# A nanobody interface with bacterial dihydrofolate reductase

Target, bacterial dihydrofolate reductase: MAICMIAAVGKNLELGKGNDLIWHFKDDMAFFKETTMGSSVIMGRKTFESLPKALPRRKNIVITTRKDYEAEGATVVNSIENALKEVDSDNAFIIGGGDIYKQFLPMADKLYLTEIEADCDDAQVFFPAFNKDEYDKELLASYYDKGVHFSHICYTKNNN

Starting nanobody, numbered sequentially along the chain: EVQLVESGGGVVQPGRSLRLSCAASGFTLSNDWTHWVRQAPGKGLEWIGNIAPNGRKAYNPSLKSLVTISRDDSTNTLYLQMNSLRAEDTAIYYCAREENFGGDDIRRDFDFDSWGKGTLVTVSS

In silico complex, binder last:
């Protein structure tokens, strides 16, 4: 089982204003769907509640310490360890939010980042800082849309 | 200044319905998660439910058939509709704000950023 993280980030690792995405691009939404389809997806409660519904054809795993919580279309767990026990695919995808990314980063095998060449001064949530020298970088695709350049990049943890 | 003011509490007969209000100021309800929580005499806090910024709702499974949360964005007011009230529903009812930032974290229950002072509901014949 490989632990993968997938996120869209600005120049300064901006994720969003709260749990809302700052940037919306059609090709990024397609990339997210194609990359995660058929895999278990792991997220926090606020990320799940920000979706209109559970993501179809992916096992939705929601982490919360709230003892009286149910999530339609999802498996609810109370810890990172229990989330990993529920994974039913070769790859597990961490899809947010910021605190969940921070907690999974030390164990991540791959980071699928959409790197957006823009910033947001009032962003409130950030992807955790990571040392790029610990990863092998692969450019998957580049785009220009709505006056903004962005790229899909896969960072794979190396053995250095 | 962020404020949450609950109202609509009082004495009500078993089997009746009651609607509580929470007037919010200093923030816009549709930007944050807002919650209803109650505390019965001599008991701990019990989470009732919440409404997300996008309007998606979540409820305590033991209460979901008895309560409905709604939000009026034009008046910045959160509501709790309670039906078929029982003596065990006697409690102080609070609304609480959970800010949209900070992401989802693994923290204790009831770690909310702002709380109202509560409104007392007494279910008594």
């Amino acid at each position: 089982m490989a632990i993968c993280m997938i996120a869209a980030v600005g120049k300064n690792l901006e994720l969003g204003k709260g749990n809302d995405l700052i940037w919306h691009f059609k090709d990024d939404m397609a990339f997210f769907k194609e990359t995660t389809m058929g895999s278990s997806v792991i997220m926090g409660r606020k990320t799940f509640e920000s979706l209109p519904k559970a993501l179809p054809r992916r096992k939705n795993i929601v982490i919360t310490t709230r003892k009286d919580y149910e999530a339609e279309g999802a498996t609810v767990v109370n810890s990172i360890e229990n989330a990993l026990k529920e994974v039913d695919s070769d790859n597990a995808f961490i899809i947010g939010g910021g605190d969940i990314y921070k907690q999974f980063l030390p164990m991540a095998d791959k980071l699928y980042l959409t790197e957006i060449e823009a910033d947001c001064d009032d962003a409130q949530v950030f992807f955790p800082a990571f040392n790029k020298d610990e990863y092998d970088k692969e450019l998957l695709a580049s785009y220009y849309d709505k006056g903004v350049h962005f790229s899909h990049i896969c960072y794979t943890k190396n053995n250095n | 200044e962020v404020q949450l003011v609950e109202s609509g509490g009082g004495v009500v007969q078993p089997g009746r319905s009651l609607r509580l209000s929470c007037a919010a100021s200093g923030f816009t309800l549709s930007n944050d998660w807002t919650h209803w929580v109650r505390q019965a005499p001599g008991k701990g806090l019990e989470w009732i439910g919440n409404i997300a910024p996008n309007g998606r709702k979540a409820y305590n499974p033991s209460l979901k058939s008895l309560v409905t949360i709604s939000r009026d964005d034009s008046t910045n007011t959160l509501y709790l509709q309670m039906n078929s009230l029982r003596a065990e529903d006697t409690a102080i009812y609070y609304c609480a704000r959970e800010e949209n930032f900070g992401g989802d974290d693994i923290r204790r229950d009831f770690d909310f950023d702002s709380w109202g002072k509560g409104t007392l509901v007494t279910v008594s014949s």

All structures and binding effects described here were predicted by computation, and none was measured in an experiment.

## The CDR3 aspartates and Arg56 of CDR2

With D104L, predicted affinity fell far below that of the starting nanobody, which served as the template. The binder's Asp104, in CDR3, had hydrogen bonded to the target's backbone at Arg45, Lys46 and Thr47, where a helix begins. Such sites often suit a carboxylate, and leucine cannot accept hydrogen bonds with its side chain. That probably explains the loss, although the mutant had no reliable bound model to inspect.

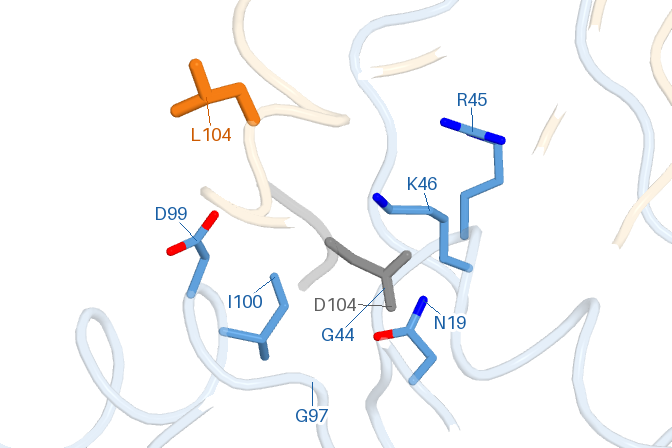
D104L overlaid on the template's pose, with the old side chain in gray, the new one in orange, and target residues including Gly44, Arg45 and Lys46 in blue. These views use one predicted model apiece and draw its polar contacts as dashes; a bond that most other predictions lack is treated as absent in the text.

The design pairing R56Q with D105L was expected to be a much weaker binder than the template. In CDR2, Arg56 had rested against the target's Phe48 and Glu49 and hydrogen bonded to the backbone of Phe48 and Leu51. The binder's Asp105 had sat near the like-charged target Asp99. Any relief of that repulsion did not save the design, which could not be placed with confidence, and the two mutations' effects could not be separated.

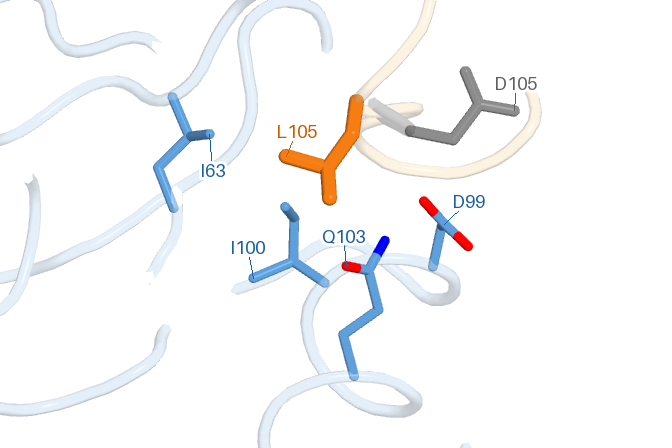
D105L with target Ile63, Asp99, Ile100 and Gln103.

Combining R56L and G102R lowered predicted affinity. Leucine could not replace the hydrogen bonds from Arg56 to the target's backbone, while arginine added bulk where CDR3's Gly102 had only grazed target Asp99 and Val125. Either could have mattered, and the new contacts were uncertain.

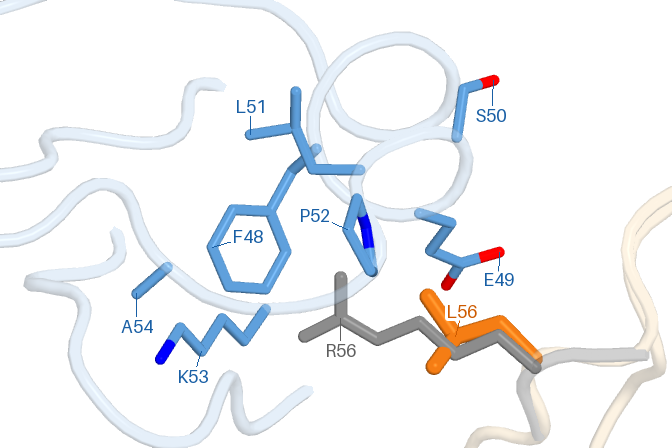
R56L overlaid on the template's pose, beside target Phe48, Glu49, Leu51 and Lys53.

When H35Q and D104Y were made together, predicted affinity dropped steeply. His35 of CDR1 had made only marginal contact with target Arg45 and Arg66. No dependable complex emerged, but the earlier D104L result suggested that losing the carboxylate at position 104 could have been enough.

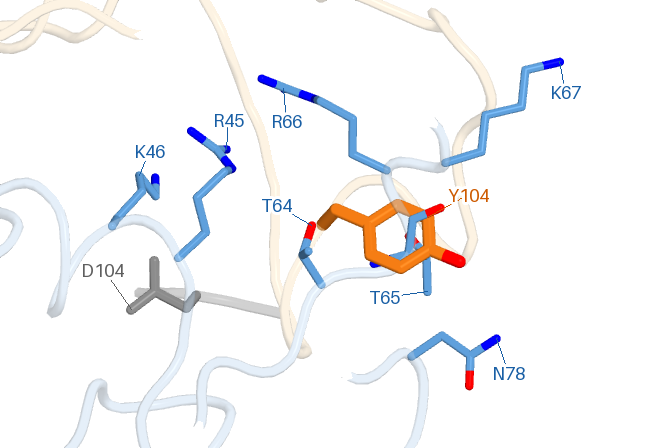
D104Y overlaid on the template's pose, near target Arg45, Lys46, Thr65 and Arg66.

R56K with R107H gave what was expected to be a far weaker binder. Lysine kept the charge of Arg56 but lacked its branched guanidinium group, which may be needed to bridge the backbone of target Phe48 and Leu51. The binder's Arg107 had bonded to target Thr65 through its main chain, as histidine could in principle also do. With no trustworthy placement, neither mutation could be singled out.

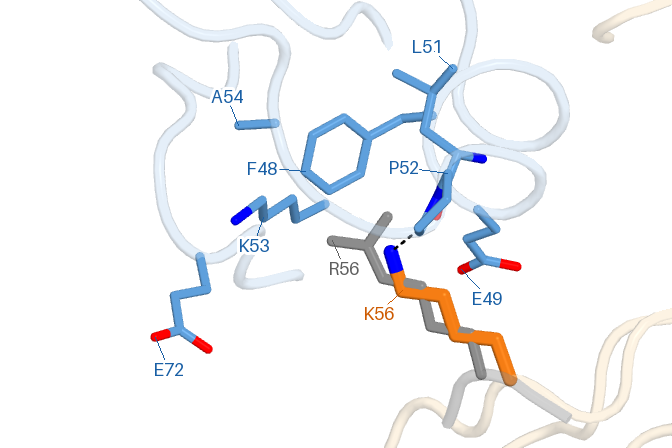
R56K with target Phe48, Glu49, Leu51 and Lys53.

D105N alone caused a large fall in predicted affinity. The template's contacts did not explain this: neutralizing Asp105 should have eased its repulsion with target Asp99, yet the mutant found no convincing binding position. The negative charge apparently had a role that the starting model did not show.

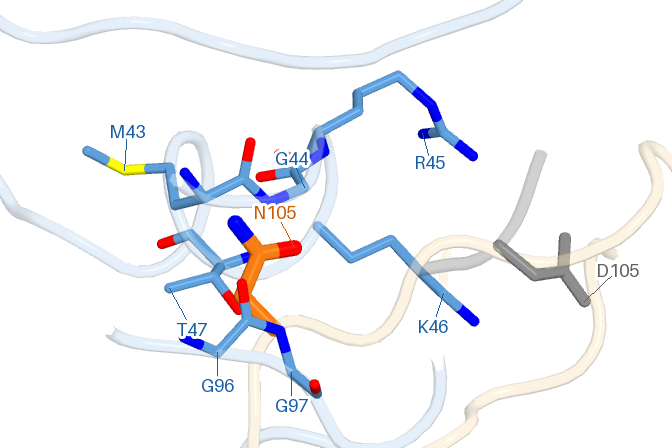
D105N overlaid on the template's pose, with target Gly44, Arg45, Lys46 and Thr47.

## Trp33 of CDR1

The W33Y design was expected to bind much more weakly than the template, still the starting nanobody. Trp33 had lain against target Asn19, Lys46 and Glu49 and donated a hydrogen bond to Glu49. Tyrosine is also an aromatic donor, but its smaller ring and differently placed polar group probably could not do both jobs. Its own contacts could not be modelled reliably.

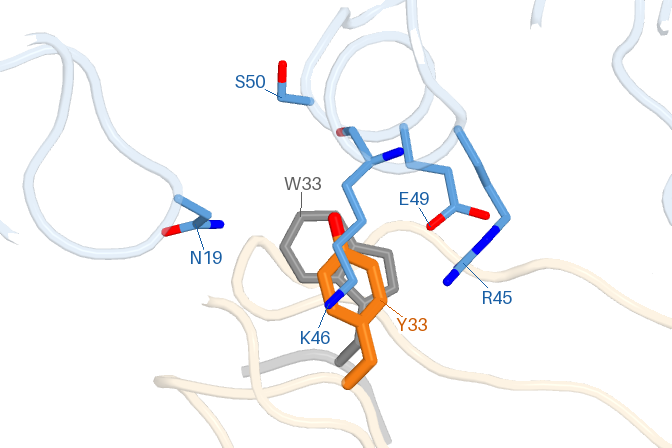
W33Y with target Asn19, Lys46 and Glu49.

## CDR3 and Ala58 of CDR2

Putting D104L together with D109Q sent predicted affinity sharply down. The binder's Asp109 had leaned on target Arg66, so the design removed a negative charge there as well as at the start of the target helix. It yielded no credible complex. Since D104L had already been so costly alone, the result said little about Gln109.

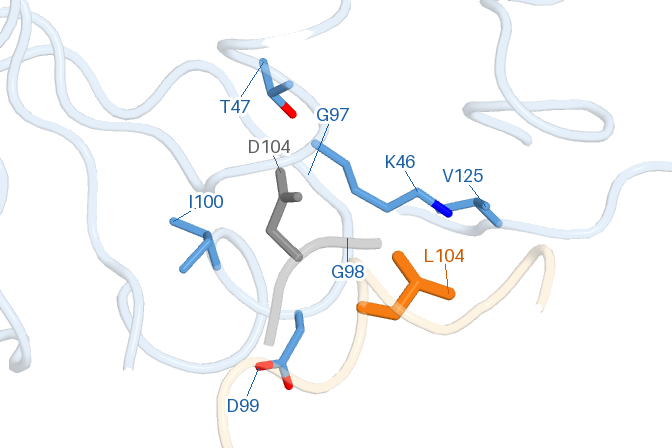
D104L with target Lys46, Thr47, Gly98 and Asp99.

For A58K plus I106T, predicted affinity also fell a long way. Ala58 had just brushed target Glu49 and Tyr69, and Ile106 had nestled against target Ile63 and Thr65. A long lysine may have crowded the first site, or threonine may have offered too little nonpolar surface at the second. The bound arrangement was too uncertain to decide.

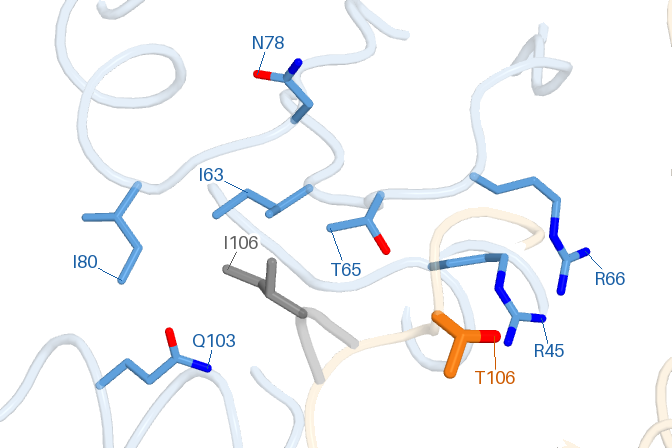
I106T overlaid on the template's pose, near target Ile63, Thr65 and Gln103.

F101N and D109E together raised predicted affinity, and this design became the template. Phe101 had rested on target Gln124, whereas Asn101 made only glancing contacts there and around target Asn19 and Lys46. The longer Glu109 stayed against target Arg66 and reached a hydrogen bond with the backbone of Lys67, though it also approached the like-charged Asp68. Elsewhere, the binder's Asp104 gained contacts with target Asp99 and Ile100, and its Asp105 bonded to target Thr64. CDR3 seemed to have resettled, with neither mutation clearly responsible.

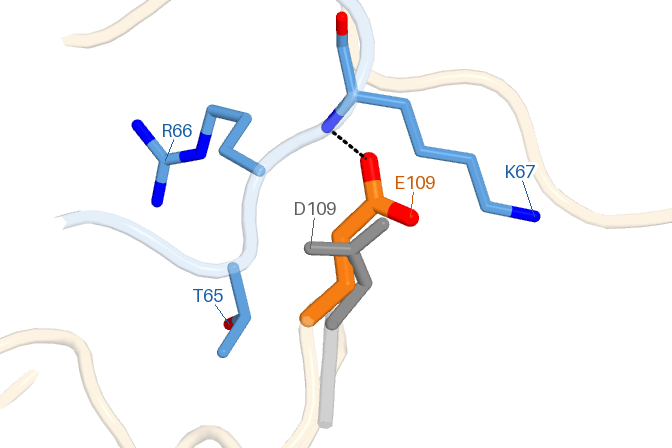
D109E with target Thr65, Arg66 and Lys67.

A58G with D105E left predicted affinity essentially unchanged, and the template was kept. Gly58 had no steady contact with the target. Asp105 had by now formed a salt bridge with target Arg45 and hydrogen bonds with Thr64 and Thr65, while Glu105 lay against target Asp99 instead. The binder's Asp104 regained bonds to the backbone of target Arg45 and Lys46, but its Asn50 lost those to target Glu49 and Arg66. Gains and losses may have balanced, consistent with position 105 needing a negative charge more than an exact length.

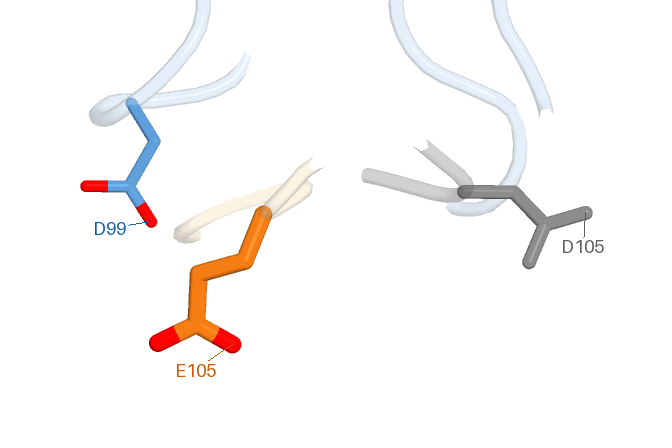
D105E beside target Asp99, with the template overlaid on the new pose.

Introducing A58R and E99Q produced a much weaker predicted binder. The binder's Glu99 had bonded to target Lys46 through its backbone, which did not obviously require a charged side chain. Arginine, like lysine earlier, may have been too large or too positive for position 58. Neither had been tried alone, however, and this design gave no reliable view of its contacts.

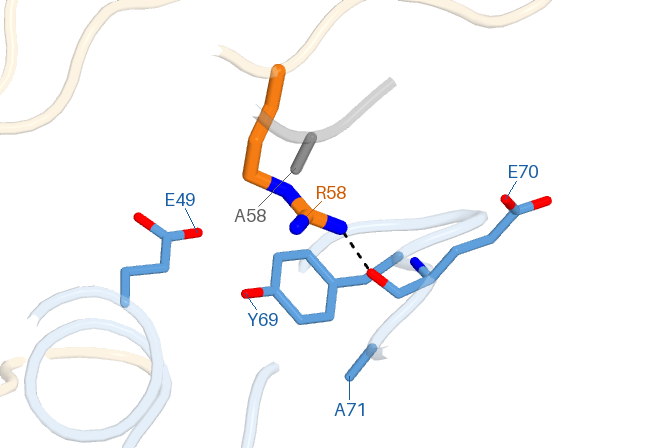
A58R with target Glu49, Tyr69, Glu70 and Ala71.

## Trp33 and the middle of CDR3

After W33N, predicted affinity fell far below the template's. Asparagine can donate a hydrogen bond, but it could hardly cover target Asn19, Lys46 and Glu49 as Trp33 had, and no well-defined complex resulted. Together with W33Y, this pointed to a need for the size and shape of the indole ring.

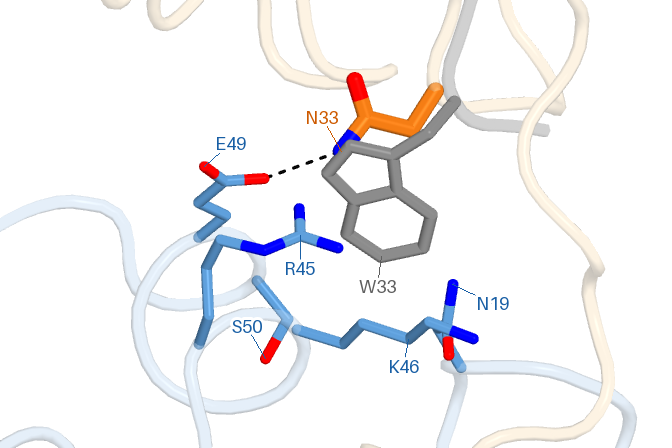
W33N with target Asn19, Lys46 and Glu49.

The combination of W33Y and I106T was expected to be a far weaker binder. Besides removing the indole, it made position 106 smaller and more polar where isoleucine had touched target Ile63, Ile100 and Gln103. The new contacts were unresolved, and W33Y alone could have accounted for the decline.

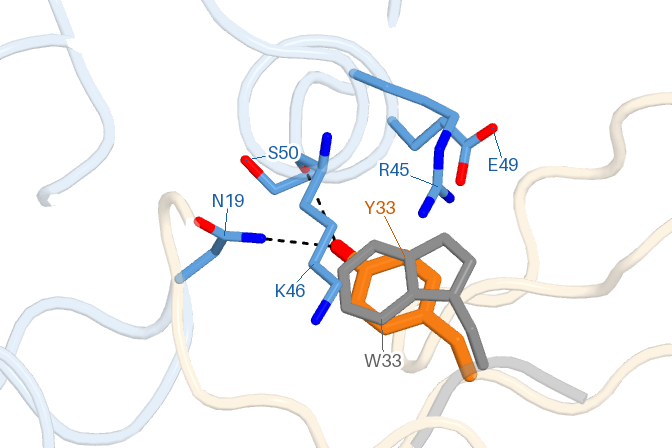
W33Y among target Asn19, Arg45, Lys46, Glu49 and Ser50.

With I106L, predicted affinity rose, and the mutation joined the template. Leucine met the same target residues as isoleucine, Ile63, Ile100 and Gln103, so its different branching may have let the loop sit better while keeping a nonpolar contact. The binder's Asn101 gained a hydrogen bond to target Lys46, and the backbone of Gly102 gained one to target Asn19. In exchange, the binder's Gly103, Asp104 and Asp105 gave up some contact.

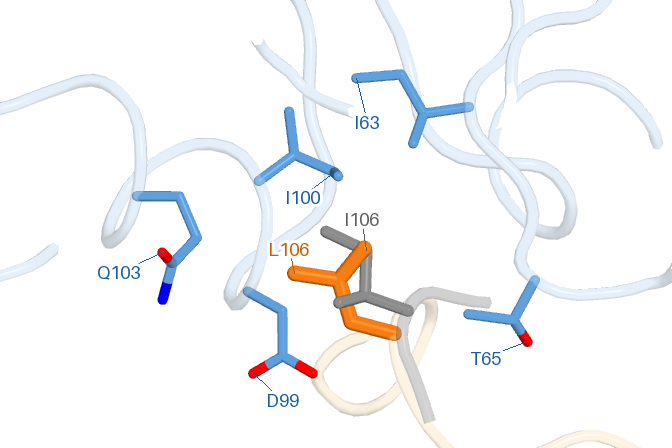
I106L with target Ile63, Ile100 and Gln103.

The design carrying N100G and G102L was expected to be a stronger binder, and both mutations were kept. Asn100 had lain against target Gly18 and Asn19 and bonded to the latter's backbone, whereas Gly100 bonded to Asn19 main chain to main chain. Leu102 preserved the backbone bond from Gly102 to target Gly98 and added contact with Asn19 and Lys46. The binder's Asp105 also bonded to the backbone of target Arg45. Moving bulk from position 100 to 102 plausibly filled this surface better, though neither mutation was tested separately.

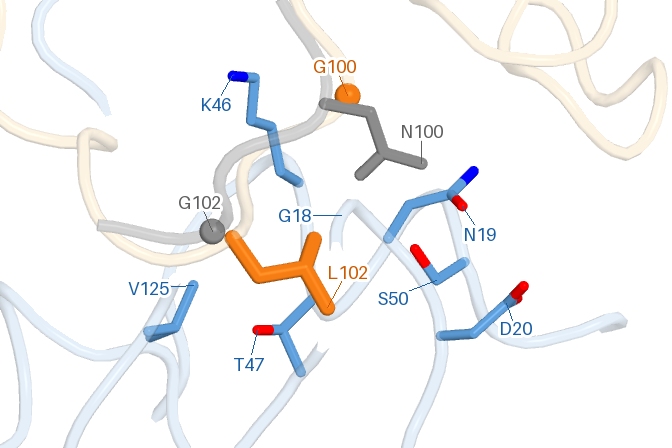
G102L and N100G with target Gly18, Asn19 and Lys46.

## The interface as a whole

The best design carried N100G, F101N, G102L, I106L and D109E, and was expected to be a much stronger binder than the starting nanobody.

Its sequence: EVQLVESGGGVVQPGRSLRLSCAASGFTLSNDWTHWVRQAPGKGLEWIGNIAPNGRKAYNPSLKSLVTISRDDSTNTLYLQMNSLRAEDTAIYYCAREEGNLGDDLRREFDFDSWGKGTLVTVSS

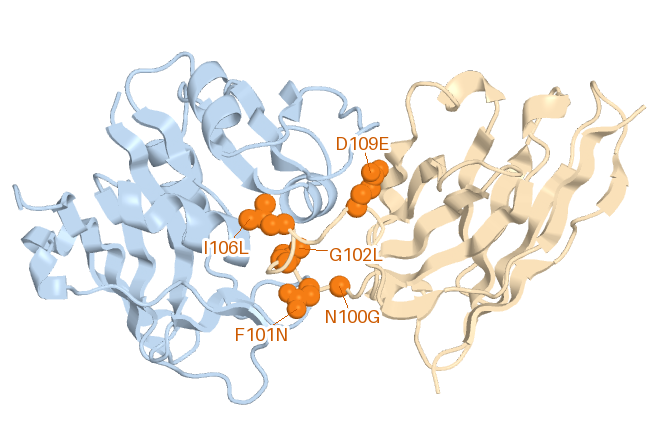
The final complex, with the target in pale blue, the binder in pale orange, and side chains that differ from the start as orange spheres.

The predictions favored keeping the binder's Trp33 against target Asn19, Lys46 and Glu49, and acidic residues at binder positions 104 and 105. In the final model, Asp104 formed a salt bridge with target Lys46, and Asp105 bonded to the backbone of Arg45 and Lys46. The binder's Glu98, never mutated, paired with the same basic residues. Arg56 also appeared worth keeping for its bonds to the target backbone, although it was only ever changed alongside another position.

Around these anchors, the predictions favored leucine at binder position 106 and, as pairs, Gly100 with Leu102 and Asn101 with Glu109. They disfavored shrinking Trp33 or neutralizing Asp104 or Asp105. On the weaker evidence of paired mutations, they also argued against threonine at position 106 and long, positively charged side chains at position 58.